The target was a YjfI family protein from Comamonas. Its binding site spread across several strands and their adjoining loops, and took in part of a helix and the tail of the chain.

Here is the target's sequence: MESSKHHYRSIQALAEELGASALAREGKLQIELLEGAETSVLVTLSDFGDLPVHLALSGEQLVVEAFLWPANQVRDGAGLNAQILRLQKLFPFTTMALEPLARGGEGYVMFAAMRANSSTDDILAEILILADSVIQATEALAPYLTLAQV

And here is the starting design, a minibinder of 93 residues: SKTVFEKLKEYIETKDEKVREEILEDVKEFLKEEGKEEIYEKVVKLMDNPQVLEGIEDYIDWVFNSFGPLNDENLDKVTLKLITFMVKFLSNR

Structure prediction before any mutation:
Amino acid sequence: MESSKHHYRSIQALAEELGASALAREGKLQIELLEGAETSVLVTLSDFGDLPVHLALSGEQLVVEAFLWPANQVRDGAGLNAQILRLQKLFPFTTMALEPLARGGEGYVMFAAMRANSSTDDILAEILILADSVIQATEALAPYLTLAQV
Amino acid sequence: SKTVFEKLKEYIETKDEKVREEILEDVKEFLKEEGKEEIYEKVVKLMDNPQVLEGIEDYIDWVFNSFGPLNDENLDKVTLKLITFMVKFLSNR
């Protein structure tokens, strides 16, 4: 009697569903399975400058996540962190977080957690919300960043 | 053979021009496959910016910590896509 615990799709099935979407057929999403110690999905968003977004299943949770900037590209970390907290309600579907890096230092990420059995349409919507939020947050927080010009 | 990420780490440490050229050849092939050859010269300029290169290293570290180590093929894909993204992201500033 474990069918309710096993009604969640696999990460491979999710990649297939996303790849069958209208956005993927239009070339606005590129979907890759990233096989390694664990399997995740990389979504590349062409309308957002090829922004990479990472998806992973962890039990009953799906995480949708993008890396923002390493802390070494931030000129005022305390100020940025306070401003992130002030602005968080403007991004109600995503969370900005500061994570330690194994090489040392910290990195800023933006993520959303949702149920693993969410519909494909809801997952697509969240990916697009995250991508838009990354762009909007980077523009809003640009005064705190020291990003080099290419 | 070495992944693009391994070459990138070696280049950050050594500034070996041969390693730089190997990375650029891998990028050129990727951009041709993606139909994005027009950004190649911006990638060349990106290779001259140590802060950006170290940021790529930090991104990949985050991927390993968050999603686990990748096999060589997938590590190349992520590294090359990230280089492309960084060029486009920084060009719009």

Every structure and every change in binding that I'll describe was predicted by computer, and none was measured at the bench.

Let's get our bearings. The binder met the target mainly through its fourth and fifth helices and the loop between them. On helix 4, Tyr59, Trp62 and Phe67 gathered around target His54, while Glu57 and Asp58 paired with target Arg103. Helix 5 ran from target Leu34, past Asp50, toward the target's tail. Each candidate was built on the best design so far, which I'll call the current lead, and compared with it.

## Candidate 1: position 57

We begin with p.Glu57Val, on helix 4, which was predicted to bind about as well as the starting design. The glutamate had rested against target Arg103 and formed a salt bridge with it. Valine kept the contact but had no charge to offer, so that bridge appeared dispensable. The replacement was not kept.

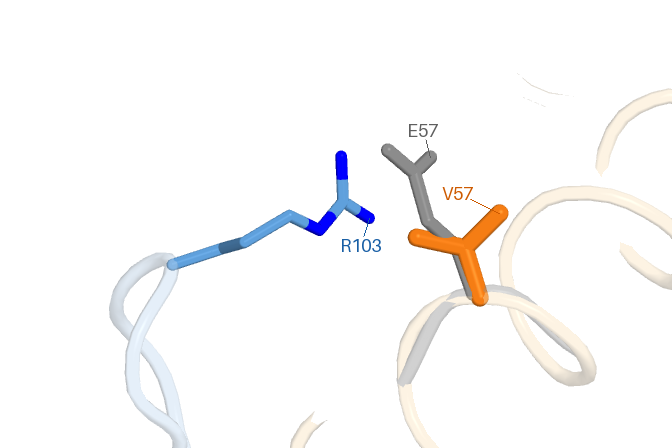
Here is p.Glu57Val beside target Arg103, with the old side chain in gray, the new one in orange and the target in blue. The close-ups each come from a single predicted structure, whose polar contacts are dashed; the description keeps to bonds found in a majority of the models.

## Candidate 2: positions 57, 67 and 71

Next came p.Glu57Lys, p.Phe67Arg and p.Asn71His together, and predicted binding was far worse. Lys57 lost contact with target Arg103, whose charge it now shared. Binder Phe67 had lain against target Ser40, His54 and Ala56; arginine kept only Ala56 of these and picked up Glu38. In the binder's loop, His71 preserved the hydrogen bond between its backbone and that of target Glu35. Putting a charge where an aromatic ring had fitted was plausibly costly, but no replacement was tested alone.

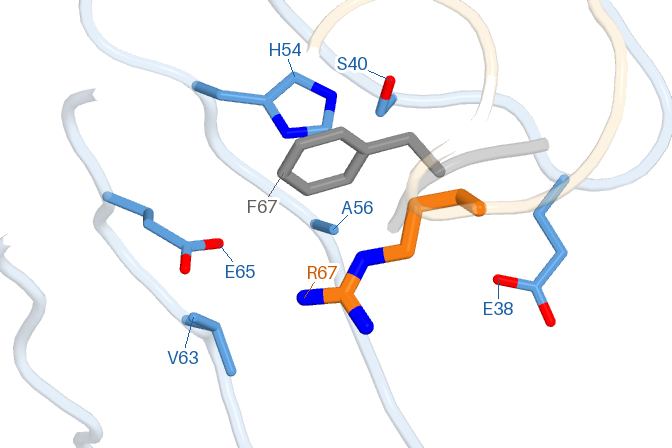
This view shows p.Phe67Arg among target Glu38, Ser40, His54 and Ala56.

## Candidate 3: positions 59, 85 and 88

The combination of p.Tyr59Trp, p.Phe85Leu and p.Lys88Thr was predicted to bind much worse than the current lead. Before the change, Tyr59 had hydrogen-bonded to target His54, Phe85 had covered target Asp50, Leu51 and Pro52, and Lys88 had formed a salt bridge with that same aspartate. The altered binder could not be placed reliably on the target, so I have no new contacts to describe. Reshaping both aromatic residues while removing a charge may have disturbed too much of this patch.

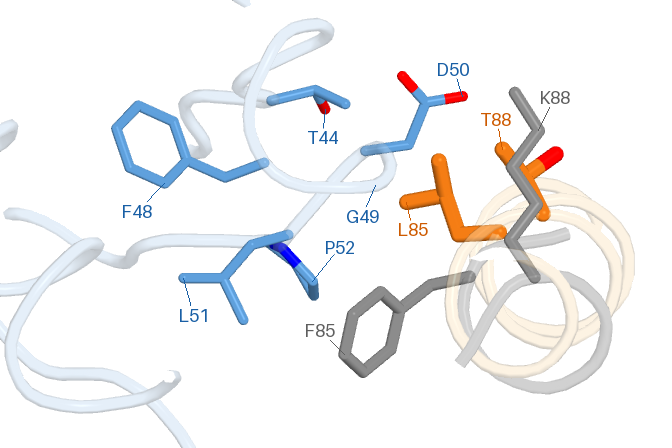
Here are p.Phe85Leu and p.Lys88Thr, with target Gly49, Asp50, Leu51 and Pro52.

## Candidate 4: positions 59, 78 and 90

With p.Tyr59Val, p.Val78Gln and p.Leu90Lys, the design was expected to bind far worse. The original residues had all supplied packing: Tyr59 against target Pro52, His54 and Phe67, Val78 against target Leu34, and Leu90 against target Val150. Valine removed a ring, while glutamine and lysine brought polar groups to positions with nonpolar partners. Any of these might have hurt, but the modelled arrangement was too uncertain to say which.

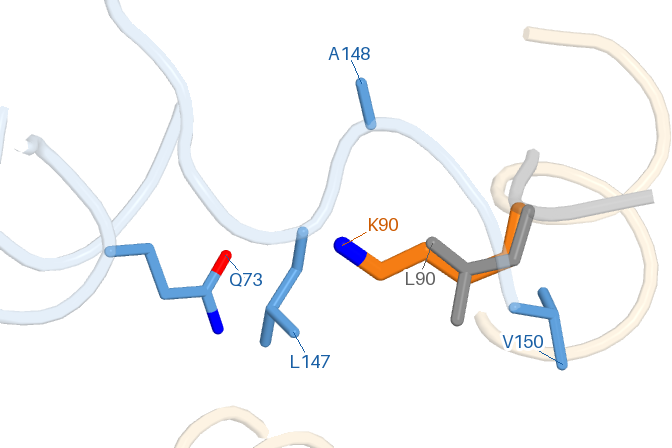
We see p.Leu90Lys with target Leu147, Ala148 and Val150.

## Candidate 5: positions 36, 57 and 65

The replacements p.Lys36Gln, p.Glu57Ile and p.Asn65Asp left predicted binding essentially unchanged. Binder Lys36, on helix 3, had formed a salt bridge with target Asp50, as Glu57 had with target Arg103. Their uncharged successors only grazed those partners, and position 65 stayed at the fringe of the interface. Exposed charge pairs often contribute little because water competes for them, which may explain the tolerance. The starting design remained the current lead.

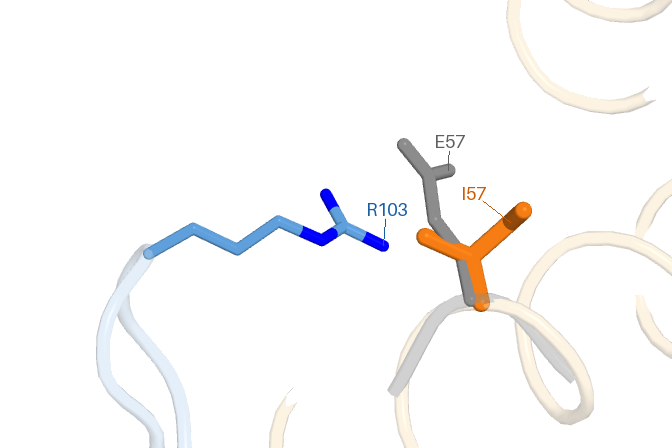
This is p.Glu57Ile next to target Arg103.

## Candidate 6: position 57

On its own, p.Glu57Ser made no appreciable difference to predicted binding and was set aside. The short serine lost both the packing and the salt bridge with target Arg103, and binder Asp61 now paired with that arginine. It seemed that neighbouring acids on helix 4 could cover for Glu57.

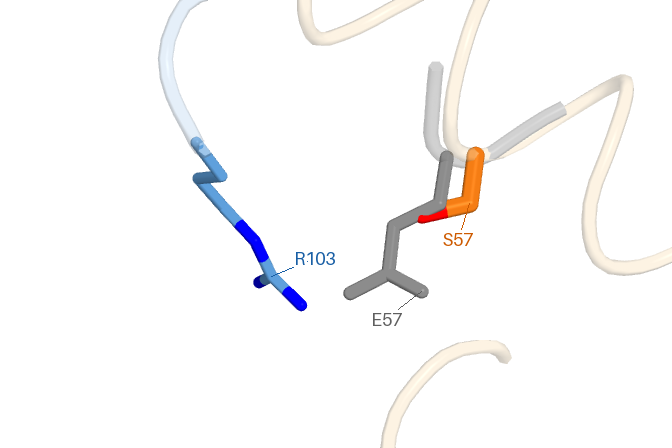
Target Arg103 is drawn here alongside p.Glu57Ser.

## Candidate 7: positions 70, 81 and 88

Now consider p.Leu70Asn, p.Lys81Ser and p.Lys88Arg, a set predicted to bind much worse. In the binder's loop, Asn70 gave up the leucine's hydrophobic contact with target Leu34. On helix 5, the long Lys81 had lain across target Leu42 and hydrogen-bonded to Gln30 and Thr44, none of which serine reproduced. Arg88 stayed against target Gly49 but lost the salt bridge to Asp50, despite keeping a positive charge. With losses in so many places, I can't assign the cost to one replacement.

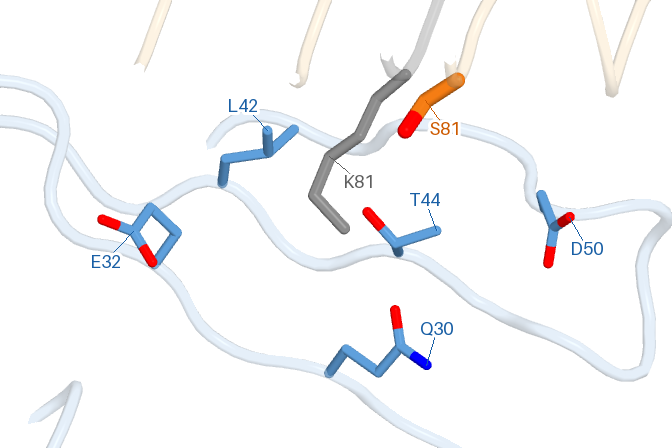
Here p.Lys81Ser appears with target Gln30, Glu32, Leu42 and Thr44.

## Candidate 8: position 85

A single replacement on helix 5, p.Phe85Tyr, was predicted to bind better, and this design became the current lead. Tyrosine sat against target Asp50, Leu51 and Pro52, just as phenylalanine had, while binder Tyr59 lost its contact with Pro52. The added hydroxyl may have suited this partly polar patch, but no new hydrogen bond appeared, and the contacts did not explain the gain.

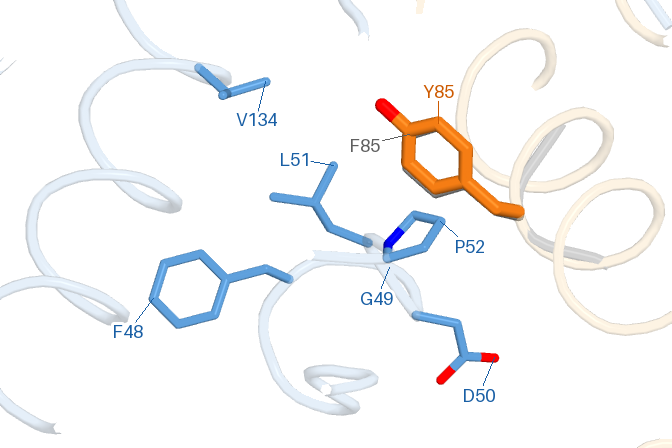
This close-up shows p.Phe85Tyr with target Asp50, Leu51 and Pro52.

## Candidate 9: position 85

At the same position, p.Tyr85Asn made predicted binding far worse. Asparagine only brushed target Asp50 and no longer covered Leu51 or Pro52. Nearby, binder Phe89 traded its contacts with target Thr138 and Leu147 for one with Leu51. My reading is that polarity alone was not enough here, and that the broad face of the ring mattered. Tyr85 stayed.

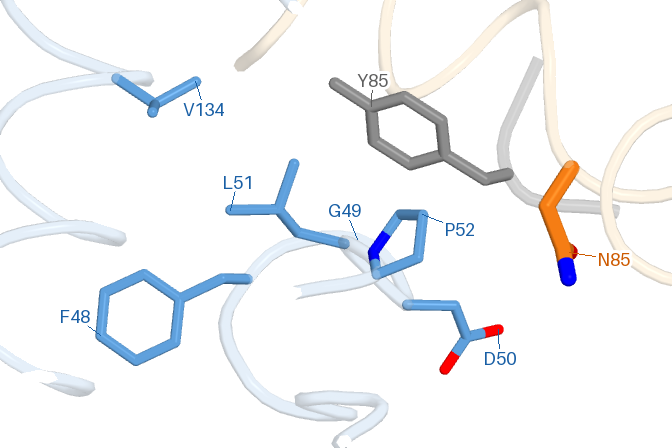
Here is p.Tyr85Asn beside target Asp50, Leu51 and Pro52.

## Candidate 10: positions 51, 65 and 84

Adding p.Gln51Glu, p.Asn65Arg and p.Thr84Val gave a design predicted to bind better than the current lead. On helix 4, Gln51 had touched target Gln73 and hydrogen-bonded to the backbone of Asn72. Glutamate lost that bond, but bonded to target Thr146 and, through its own backbone, to Gln73, while also leaning on Leu147.

Binder Asn65 had scarcely reached the target, whereas the longer arginine lay against target Pro100 and hydrogen-bonded to its backbone. Position 84 remained marginal, near target Asp50. Extra contacts toward both ends of helix 4 offered a reasonable explanation, though the individual contributions were not separated. All three replacements were carried forward with Tyr85.

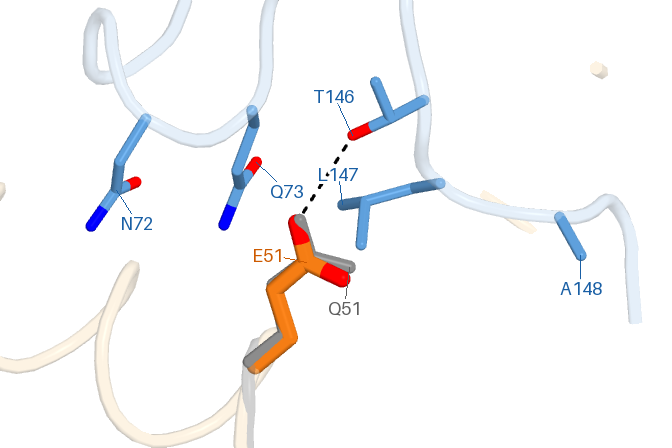
We see p.Gln51Glu among target Asn72, Gln73, Thr146 and Leu147.

## Candidate 11: positions 47, 58 and 78

For p.Met47Leu, p.Asp58Tyr and p.Val78Ala, the prediction was worse binding. Position 47, on helix 3, had no lasting contact with the target before or after. Tyr58 gave up the aspartate's salt bridge to target Arg103, but kept its packing against Pro70 and Leu101 and added a hydrogen bond to Asn72. On helix 5, the smaller Ala78 no longer reached target Leu34, and Lys81 came away from target Leu42. That thinner hydrophobic packing was one possible cause.

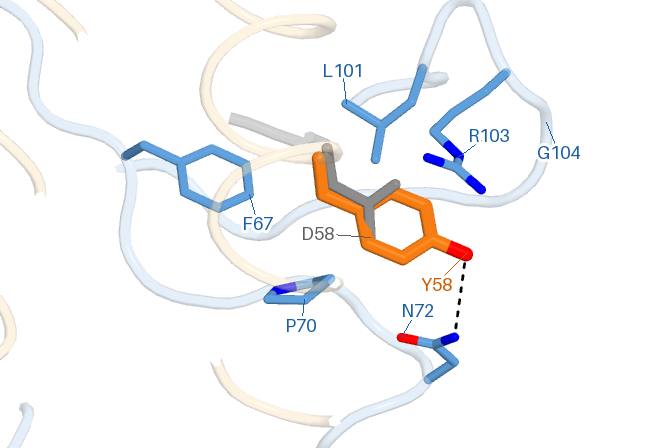
This view shows p.Asp58Tyr with target Pro70, Asn72, Leu101 and Arg103.

## Candidate 12: positions 42, 58 and 82

When p.Asp58Tyr came instead with p.Lys42Leu and p.Leu82Met, predicted binding was about level with the current lead, which stayed in place. Tyr58 again exchanged the salt bridge for a hydrogen bond to target Asn72. Binder position 42 remained off the interface, Met82 just grazed target Pro52, and the binder's loop lost hydrogen bonds to target Glu35 and Ala37. Since Tyr58 was tolerated here, Ala78 became the likelier cause of the previous loss, although the accompanying replacements left room for doubt.

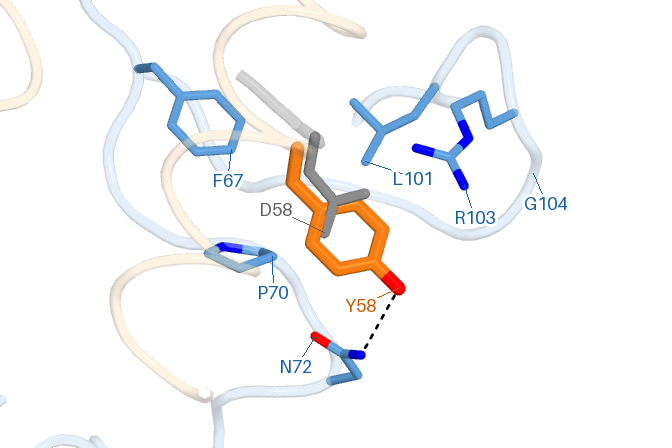
Target Pro70, Asn72, Leu101 and Arg103 are drawn around this candidate's p.Asp58Tyr.

## Candidate 13: position 9

Over on helix 1, p.Lys9Arg was predicted to bind much the same and was not retained. The lysine had made no consistent contact with the target. Arginine came close to target Arg103, a potentially repulsive pairing, but apparently one too peripheral to matter much.

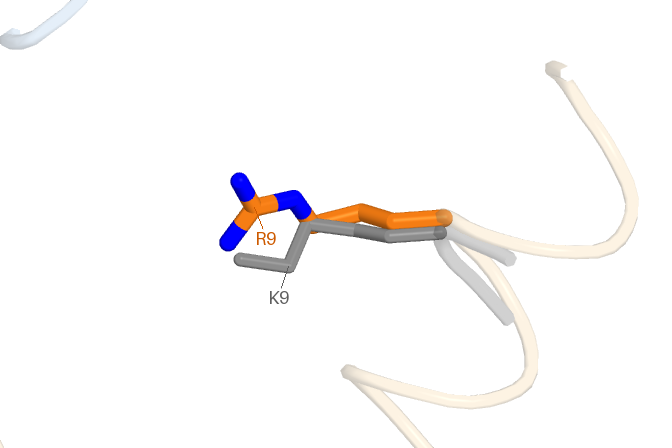
Here is p.Lys9Arg, with no target residue near enough to be drawn.

## Candidate 14: position 58

Predicted binding held steady with p.Asp58Ser, so the current lead kept its aspartate. Serine still touched target Pro70, but lost Leu101 and the salt bridge to Arg103. New contacts elsewhere, including a salt bridge from binder Lys81 to target Glu32, may have compensated. As at position 57, an acid did not seem essential.

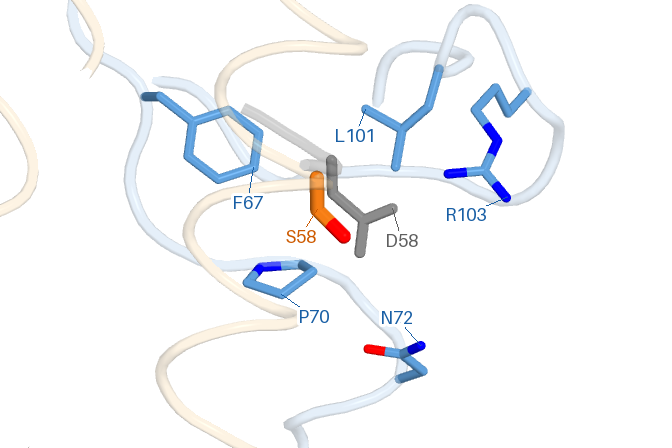
This is p.Asp58Ser near target Pro70, Leu101 and Arg103.

## Candidate 15: position 51

Shortening a side chain with p.Glu51Asp produced no clear change in predicted binding, and Glu51 stayed. Aspartate kept the hydrogen bond from its backbone to target Gln73, but lost the packing against Gln73 and Leu147 and the bond to Thr146. Those contacts therefore seemed to count for little, which cautions us against crediting them for the gain in candidate 10.

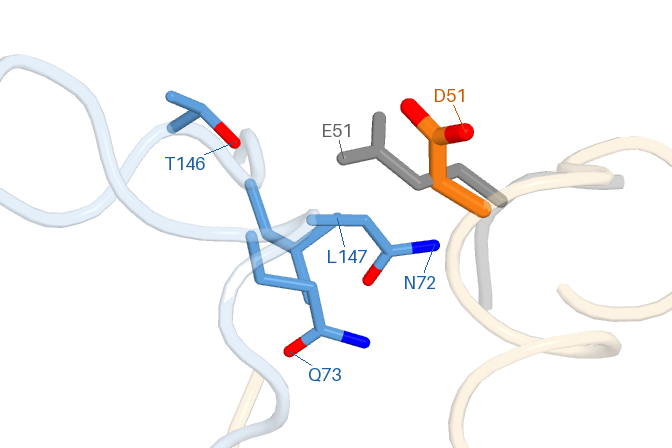
Here p.Glu51Asp appears with target Gln73, Thr146 and Leu147.

## Candidate 16: position 74

The helix 5 replacement p.Asn74His was predicted to bind on a par with the current lead and was not adopted. Histidine did what asparagine had done, resting on target Leu34 and hydrogen-bonding to the backbone of Glu35, and it added packing against Glu35. Farther off, binder Glu51 and Val52 lost touch with target Leu147. Preserving the local interactions probably explained the tolerance.

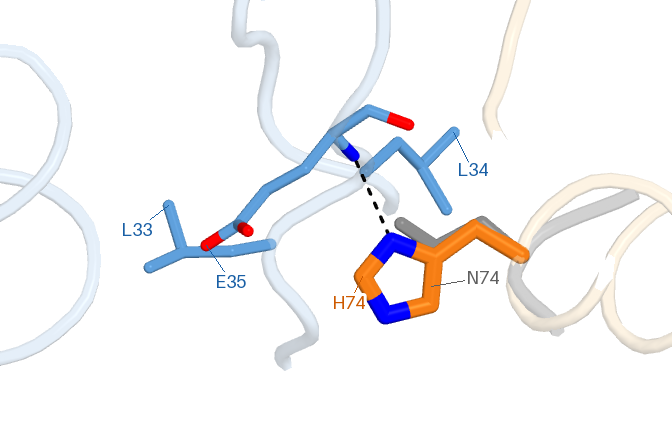
We see p.Asn74His beside target Leu33, Leu34 and Glu35.

## What this target asked of a binder

The best design overall was candidate 10, which carried p.Gln51Glu, p.Asn65Arg, p.Thr84Val and p.Phe85Tyr. It was predicted to bind better than the start, and its interface was modelled with confidence.

Here is its sequence: SKTVFEKLKEYIETKDEKVREEILEDVKEFLKEEGKEEIYEKVVKLMDNPEVLEGIEDYIDWVFRSFGPLNDENLDKVTLKLIVYMVKFLSNR

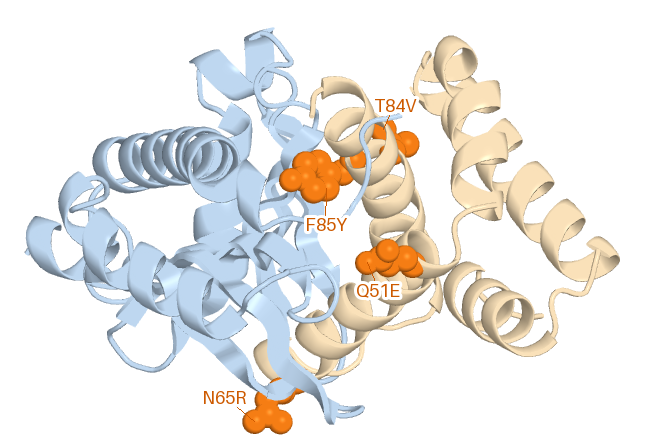
The whole final complex is shown with the target in pale blue, the binder in pale orange and the side chains that differ from the start as orange spheres.

So what did the predictions favor? Most clearly, they favored an aromatic ring at binder position 85, over target Asp50, Leu51 and Pro52, with tyrosine ahead of phenylalanine and asparagine far behind. They also supported keeping the binder's Tyr59 and Phe67 around target His54, nonpolar Leu70 and Val78 against target Leu34, and lysines at 81 and 88 reaching polar partners. That evidence came from combined replacements, and binder Trp62, though central in the model, was never varied.

The edges allowed more freedom. Binder Glu51, Arg65 and Val84 were favored as a group, and aspartate served about equally at 51. Position 74 accepted asparagine or histidine, and either 57 or 58 could lose its acid, though removing both was not tried. The changes to avoid, on these predictions, were those that stripped away the central rings, shortened the side chains lining helix 5, or put polar and charged groups where the binder had covered the target's nonpolar surface.